Designing a minibinder against a mycobacterial CdiI immunity protein

The target is a CdiI immunity protein domain-containing protein from Mycobacteriaceae: MNDGSISPELYTFFAAYFHQDWDLEAEDWEGVVDNYVDADPVSAPLRELASEIDNLRAARSEEDLRTFLLKTVGVSYLPDPLTFKQWLDQIAAHLRDRASEIEHSNEA

The starting design is a 73-residue minibinder: MSPREYEENRREVYKQLREIATLQRKARRNAGDPRVAREYKQEAVRMARVLLREFPAFAEIIQDFLDISEALP

In silico complex, binder last:
Amino acid sequence: MNDGSISPELYTFFAAYFHQDWDLEAEDWEGVVDNYVDADPVSAPLRELASEIDNLRAARSEEDLRTFLLKTVGVSYLPDPLTFKQWLDQIAAHLRDRASEIEHSNEA
Amino acid sequence: MSPREYEENRREVYKQLREIATLQRKARRNAGDPRVAREYKQEAVRMARVLLREFPAFAEIIQDFLDISEALP
Repeated sequence: MNDGSISPELYTFFAAYFHQDWDLEAEDWEGVVDNYVDADPVSAPLRELASEIDNLRAARSEEDLRTFLLKTVGVSYLPDPLTFKQWLDQIAAHLRDRASEIEHSNEA
Repeated sequence: MSPREYEENRREVYKQLREIATLQRKARRNAGDPRVAREYKQEAVRMARVLLREFPAFAEIIQDFLDISEALP
């Protein structure tokens, strides 16, 4: 709760994938998340990232979360009409869906 | 440089930063095999140094990302 730091993986996810030119690489935020998943499609890291996102959402008010993502991390995506909390919920759900797809597709 | 060139270079920088981050994640996932982990880490470091040399106008963005992502020693 009082730890304002961000993990390297959580930072990388938001800063490098939701950068200023994100909309040249995907049609919407789901596509950006899919680009992240497809770079290294392993289910356990996706579930870990989803949990980190849930923790980030729970740790901050909506106003603090908006400021943190836009100003500190440098996210260039605006989730309107969703709140940032609602958007983080949806990202975490999408990551978990992709993790399940990977788990079910694996031969092992 | 022109605004168009700047934007093209920025996209390439972020593309390579994403690749560097992926290599670091693979290195961490392979901690149980030090030779494999070292190979991924060494490639990430090599790419980061080339990126800083080739895109000096973006050095602050690159260095801040690498410091937070722990991609450089």

All structures and binding outcomes here are computed, and none is measured in an experiment.

The first variant puts R11N/Y14I/R25L into the binder's first helix, and predicted affinity falls sharply. In the starting design, R11 lies against target D21 and L24, and Y14 against target H19. Binder R25 forms salt bridges with target E9 and D40 and a hydrogen bond to target Y36. The variant has no reliable bound structure, and the loss cannot be assigned to any one mutation.

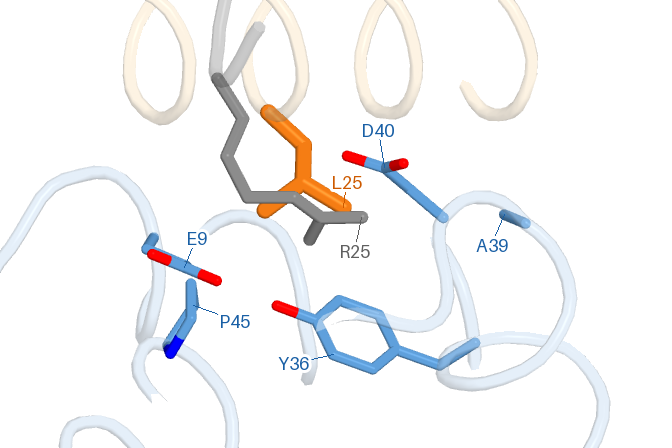
R25L near target E9, Y36 and D40, with the old side chain gray, the new one orange and target residues blue. Each close-up shows one of several predicted models, with close polar atoms joined by dashes; the text goes by what most predictions agree on, which may be fewer bonds.

With R18N/R25K/I68L, computed binding goes far down from the start. Binder R18, also on helix 1, normally touches target A16 and Y17, hydrogen-bonds to H19 and the A16 backbone, and pairs with E25. Binder I68, on helix 3, rests against target Y11. Lysine keeps the charge at position 25 but lacks arginine's broad hydrogen-bonding group. That may matter, though the variant cannot be placed well enough to tell.

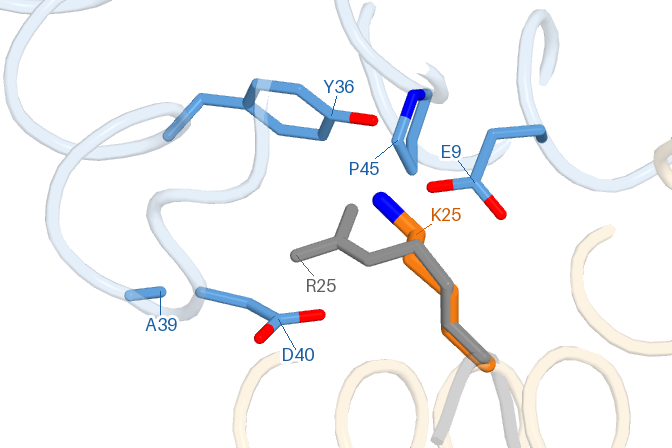
R25K laid onto the earlier design's pose, near target E9, Y36 and D40.

R25L alone brings a large predicted loss. No dependable binding mode remains, so this mutation would be enough to account for the first variant's result. Leucine can neither pair with the target's acidic side chains nor hydrogen-bond to its Y36, which suggests that this site needs a long, polar side chain.

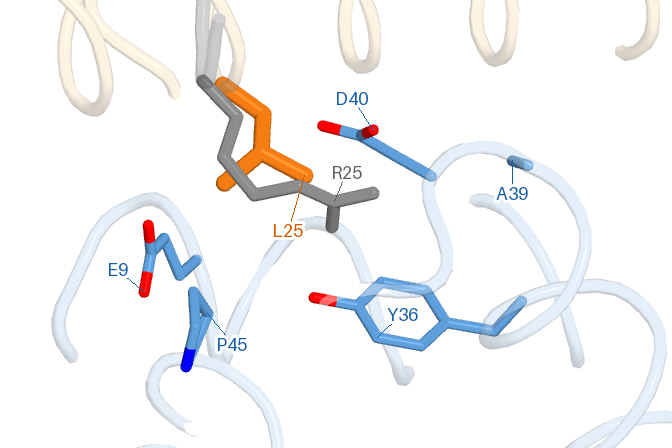
R25L beside target E9, Y36, A39, D40 and P45.

R18I/R29N/I68L leaves predicted affinity about level, and the start remains the running best. Binder I18 keeps contact with target A16 and Y17 but gives up arginine's polar bonds. Binder N29 trades a salt bridge for a hydrogen bond to target D40 and touches P45 instead of V42, while binder L68 still meets target Y11. Elsewhere, binder T22 gains a hydrogen bond to target Y17, and binder R25 exchanges its salt bridge to target D40 for bonds to the Y36 and D40 backbones. These new bonds may offset what is lost.

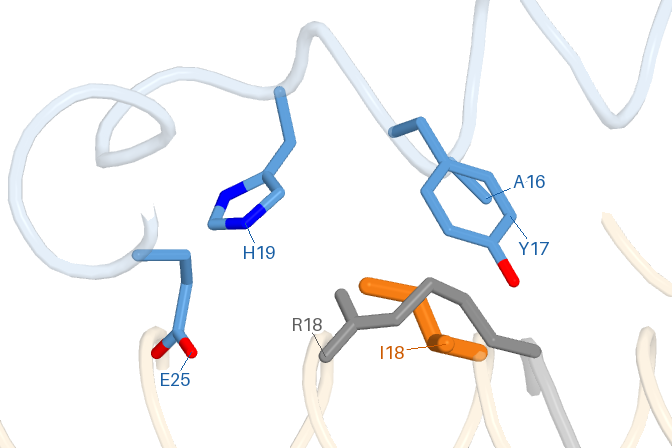
R18I beside target A16, Y17, H19 and E25.

Y14I/R18D sends computed binding steeply down. The original side chains both contact target H19, and their replacements yield no trustworthy complex. Since the binder can do without R18 in at least one setting, likelier causes are the new negative charge near target E25, the missing ring of binder Y14, or both.

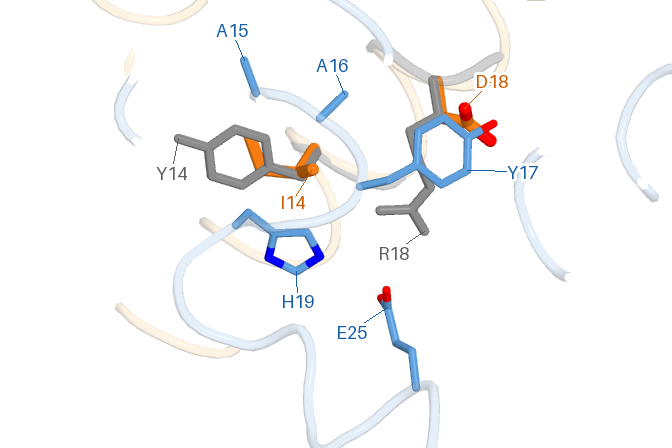
R18D and Y14I laid onto the earlier design's pose, near target A16, Y17, H19 and E25.

For R18I/R25W/E70I, the predicted loss is large. Binder E70 originally touches target P8 from helix 3, but the variant's contacts are too uncertain to read. R18I has been tolerated in other company, so suspicion falls on replacing the polar network of binder R25 with a bulky ring, although E70I may contribute.

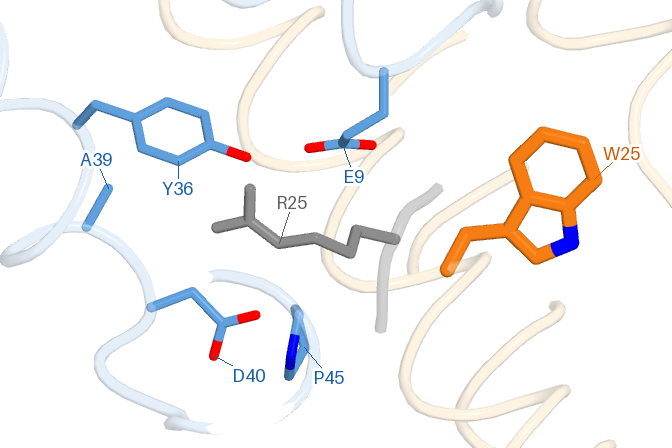
R25W laid onto the earlier design's pose, near target E9, Y36 and D40.

A31R makes no appreciable difference to computed binding and is not kept. The position lies in a binder loop, where neither alanine nor arginine holds a lasting contact with the target.

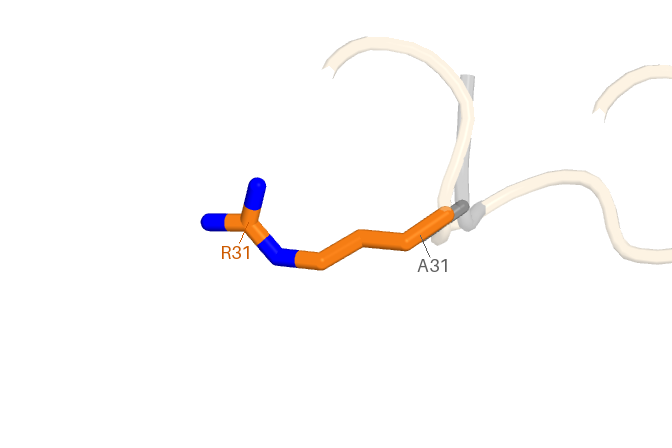
A31R, with no target residue close enough to draw.

Predicted affinity drops heavily with R18L/R25Y. Both arginines form salt bridges to the target, and without them the binder finds no convincing placement. Tyrosine can donate a hydrogen bond, but it is rigid and neutral, so it probably substitutes poorly between target E9 and D40.

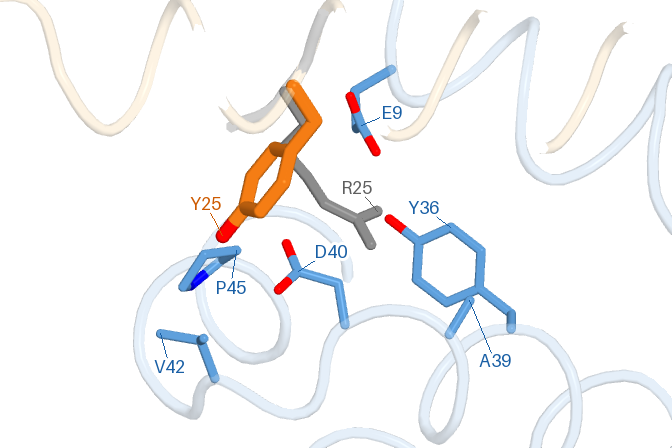
R25Y laid onto the earlier design's pose, near target E9, Y36, D40 and V42.

R18Y/R25Y/F65W gives a large predicted loss. Besides removing the same arginines, it enlarges binder F65, which sits on helix 3 against target Y11, T12 and A16. Tryptophan might crowd that patch, but the bound structure is uncertain and its effect cannot be separated from the others.

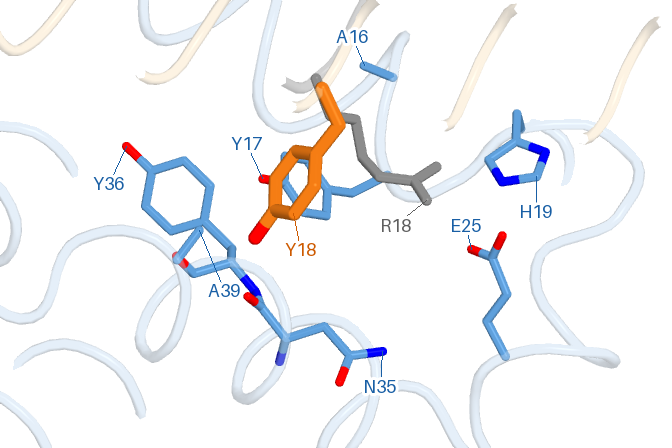
R18Y laid onto the earlier design's pose, near target A16, Y17, H19 and E25.

Under R25F/F65Y, computed binding goes down a long way. The new contacts cannot be established. A hydroxyl at binder position 65 could be costly to bury, but the simpler reading is that phenylalanine cannot supply the charge and hydrogen bonds of binder R25.

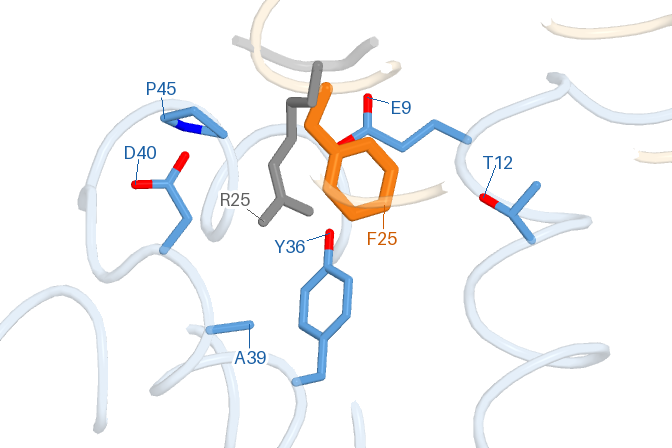
R25F beside target E9, T12, Y36 and D40.

R11L/Y14A/A21G lowers predicted affinity greatly. All three mutations shrink helix 1 side chains, which originally meet target D21 and L24, H19, and T12 respectively. Glycine also tends to loosen a helix. Either lost surface or lost rigidity could explain why no clear complex emerges.

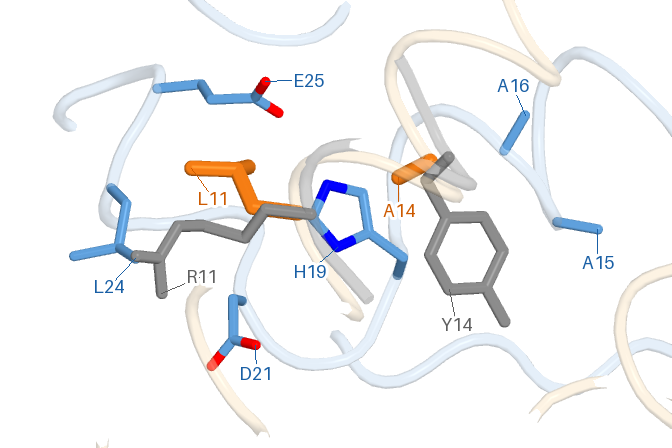
R11L and Y14A near target H19, D21, L24 and E25.

Computed binding holds roughly steady with R28A/I68K/S69K, which is not carried forward. Binder A28 loses the salt bridge to target E9, while binder K68 still lies against target Y11, presumably through its hydrocarbon stem. Binder K69 hydrogen-bonds to target T12, which serine only grazes, and binder R11 gains a salt bridge to target E25. The changes may cancel, or each may matter little.

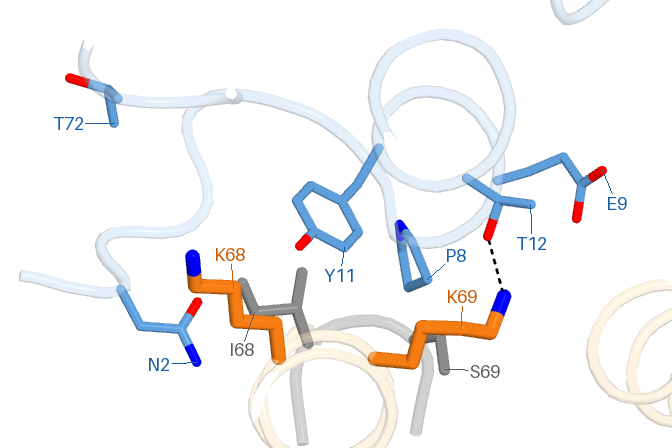
S69K and I68K near target P8, E9, Y11 and T12.

The single mutation T22A makes predicted affinity fall sharply. Binder T22, on helix 1, only brushes target Y17, A39 and D40, yet the alanine variant has no well-defined bound position. Such light contacts do not explain so large an effect.

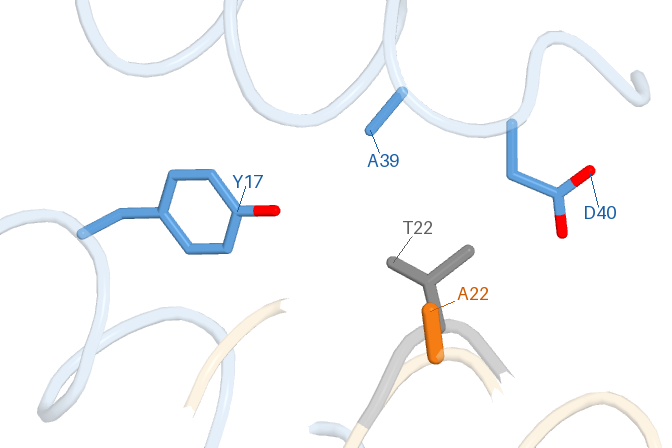
T22A beside target Y17, A39 and D40.

E7L/M47R/V50E produces a large predicted gain and becomes the running best. Binder E7, on helix 1, skims target D21, whereas L7 makes no lasting contact. Positions 47 and 50, on binder helix 2, make none before or after. Binder Y14 gains a hydrogen bond to target Q20, binder T22 settles against target A39, and binder R25 bonds to the backbone of target Y36. Binder R18 loses its bond to the target A16 backbone, and R25 its salt bridge to target D40. Less repulsion from the acidic target or a steadier helix 2 could be responsible, but no mutation is tested alone.

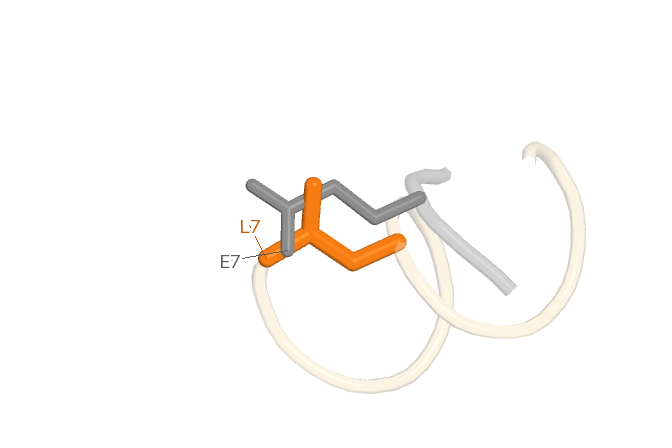
E7L, with no target residue near enough to be shown.

Adding S69W to that design raises computed binding, making it the new running best. Serine is only marginally in reach of the target, while tryptophan extends from helix 3 to lie on target P8 and hydrogen-bond to T12, a plausible source of the gain. Binder R18 and R25 recover the bonds just lost, and R25 reaches target P45. In exchange, R25 gives up its packing against target E9 and its bond to the Y36 backbone, and binder T22 eases off target A39.

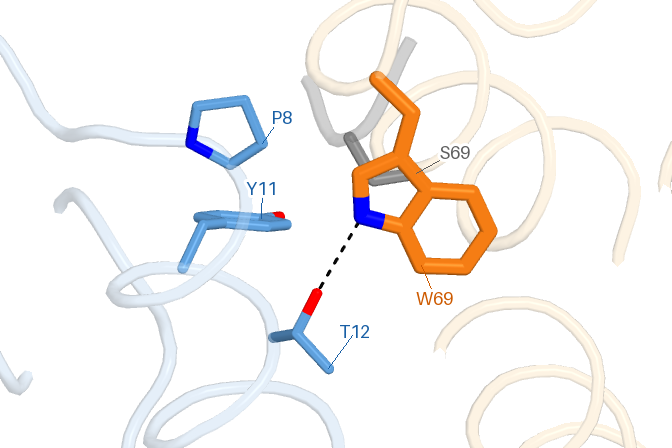
S69W beside target P8, Y11 and T12.

With A48S/W69S, predicted affinity rises, and this variant takes over as the running best. Restoring serine removes tryptophan's contacts with target P8 and T12, and position 48, on binder helix 2, has no steady target contact as either residue. Binder T22, R25 and R28 gain contacts with target A39, the Y36 backbone and E9 respectively. Binder R11, R18 and A21 lose contacts with target D21, the A16 backbone and T12. Only A48S separates this variant from the E7L/M47R/V50E design, so it appears to help indirectly, by a route the contacts do not reveal.

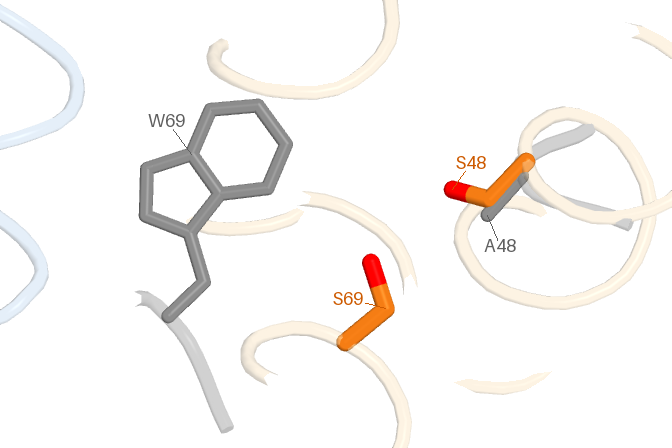
W69S and A48S, with the old binder laid onto the new pose and no target residue close enough to draw.

The best design overall carries E7L/M47R/A48S/V50E, with a confidently modelled interface and predicted binding far above the start: MSPREYLENRREVYKQLREIATLQRKARRNAGDPRVAREYKQEAVRRSRELLREFPAFAEIIQDFLDISEALP

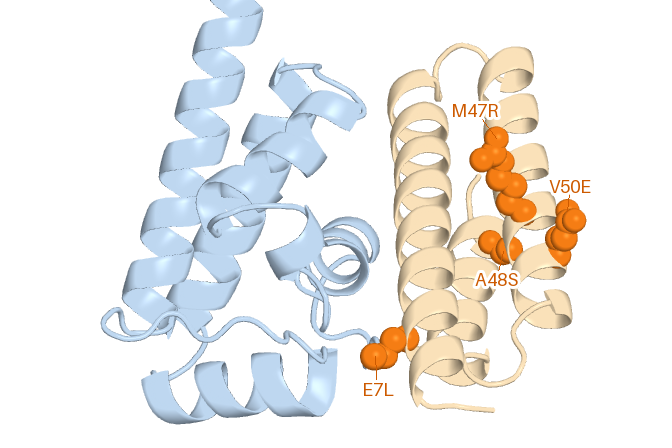
The final complex, with the target pale blue, the binder pale orange and side chains that differ from the start as orange spheres.

The predictions favor a binder whose first helix presents positive, hydrogen-bonding side chains to this acidic target. The clearest preference is for arginine at binder position 25, which in the final model bonds to target Y36 and the backbones of Y36 and D40. Every variant that replaces it fares far worse, though only leucine is tested alone. Binder T22 is also worth keeping despite its modest contacts. Binder Y14, against target H19, probably matters too, but is only ever changed alongside other residues. Binder R10, never varied, holds target Q20 and D21.

On helix 3, the favored designs keep F65 against target T12, A15 and A16, and a side chain with some hydrocarbon length at position 68 against target Y11. Binder R18, R28 and R29 pair with target E25, E9 and D40, but each is replaceable in some combination, and tryptophan at binder position 69 is helpful in one setting without being required. The predictions argue against hydrophobic or aromatic residues at binder position 25 and alanine at 22, and less firmly against an acid at 18 or trimming 11, 14 and 21 together. They favor keeping the contact face intact and adjusting the positions around and behind it, where all the retained mutations lie.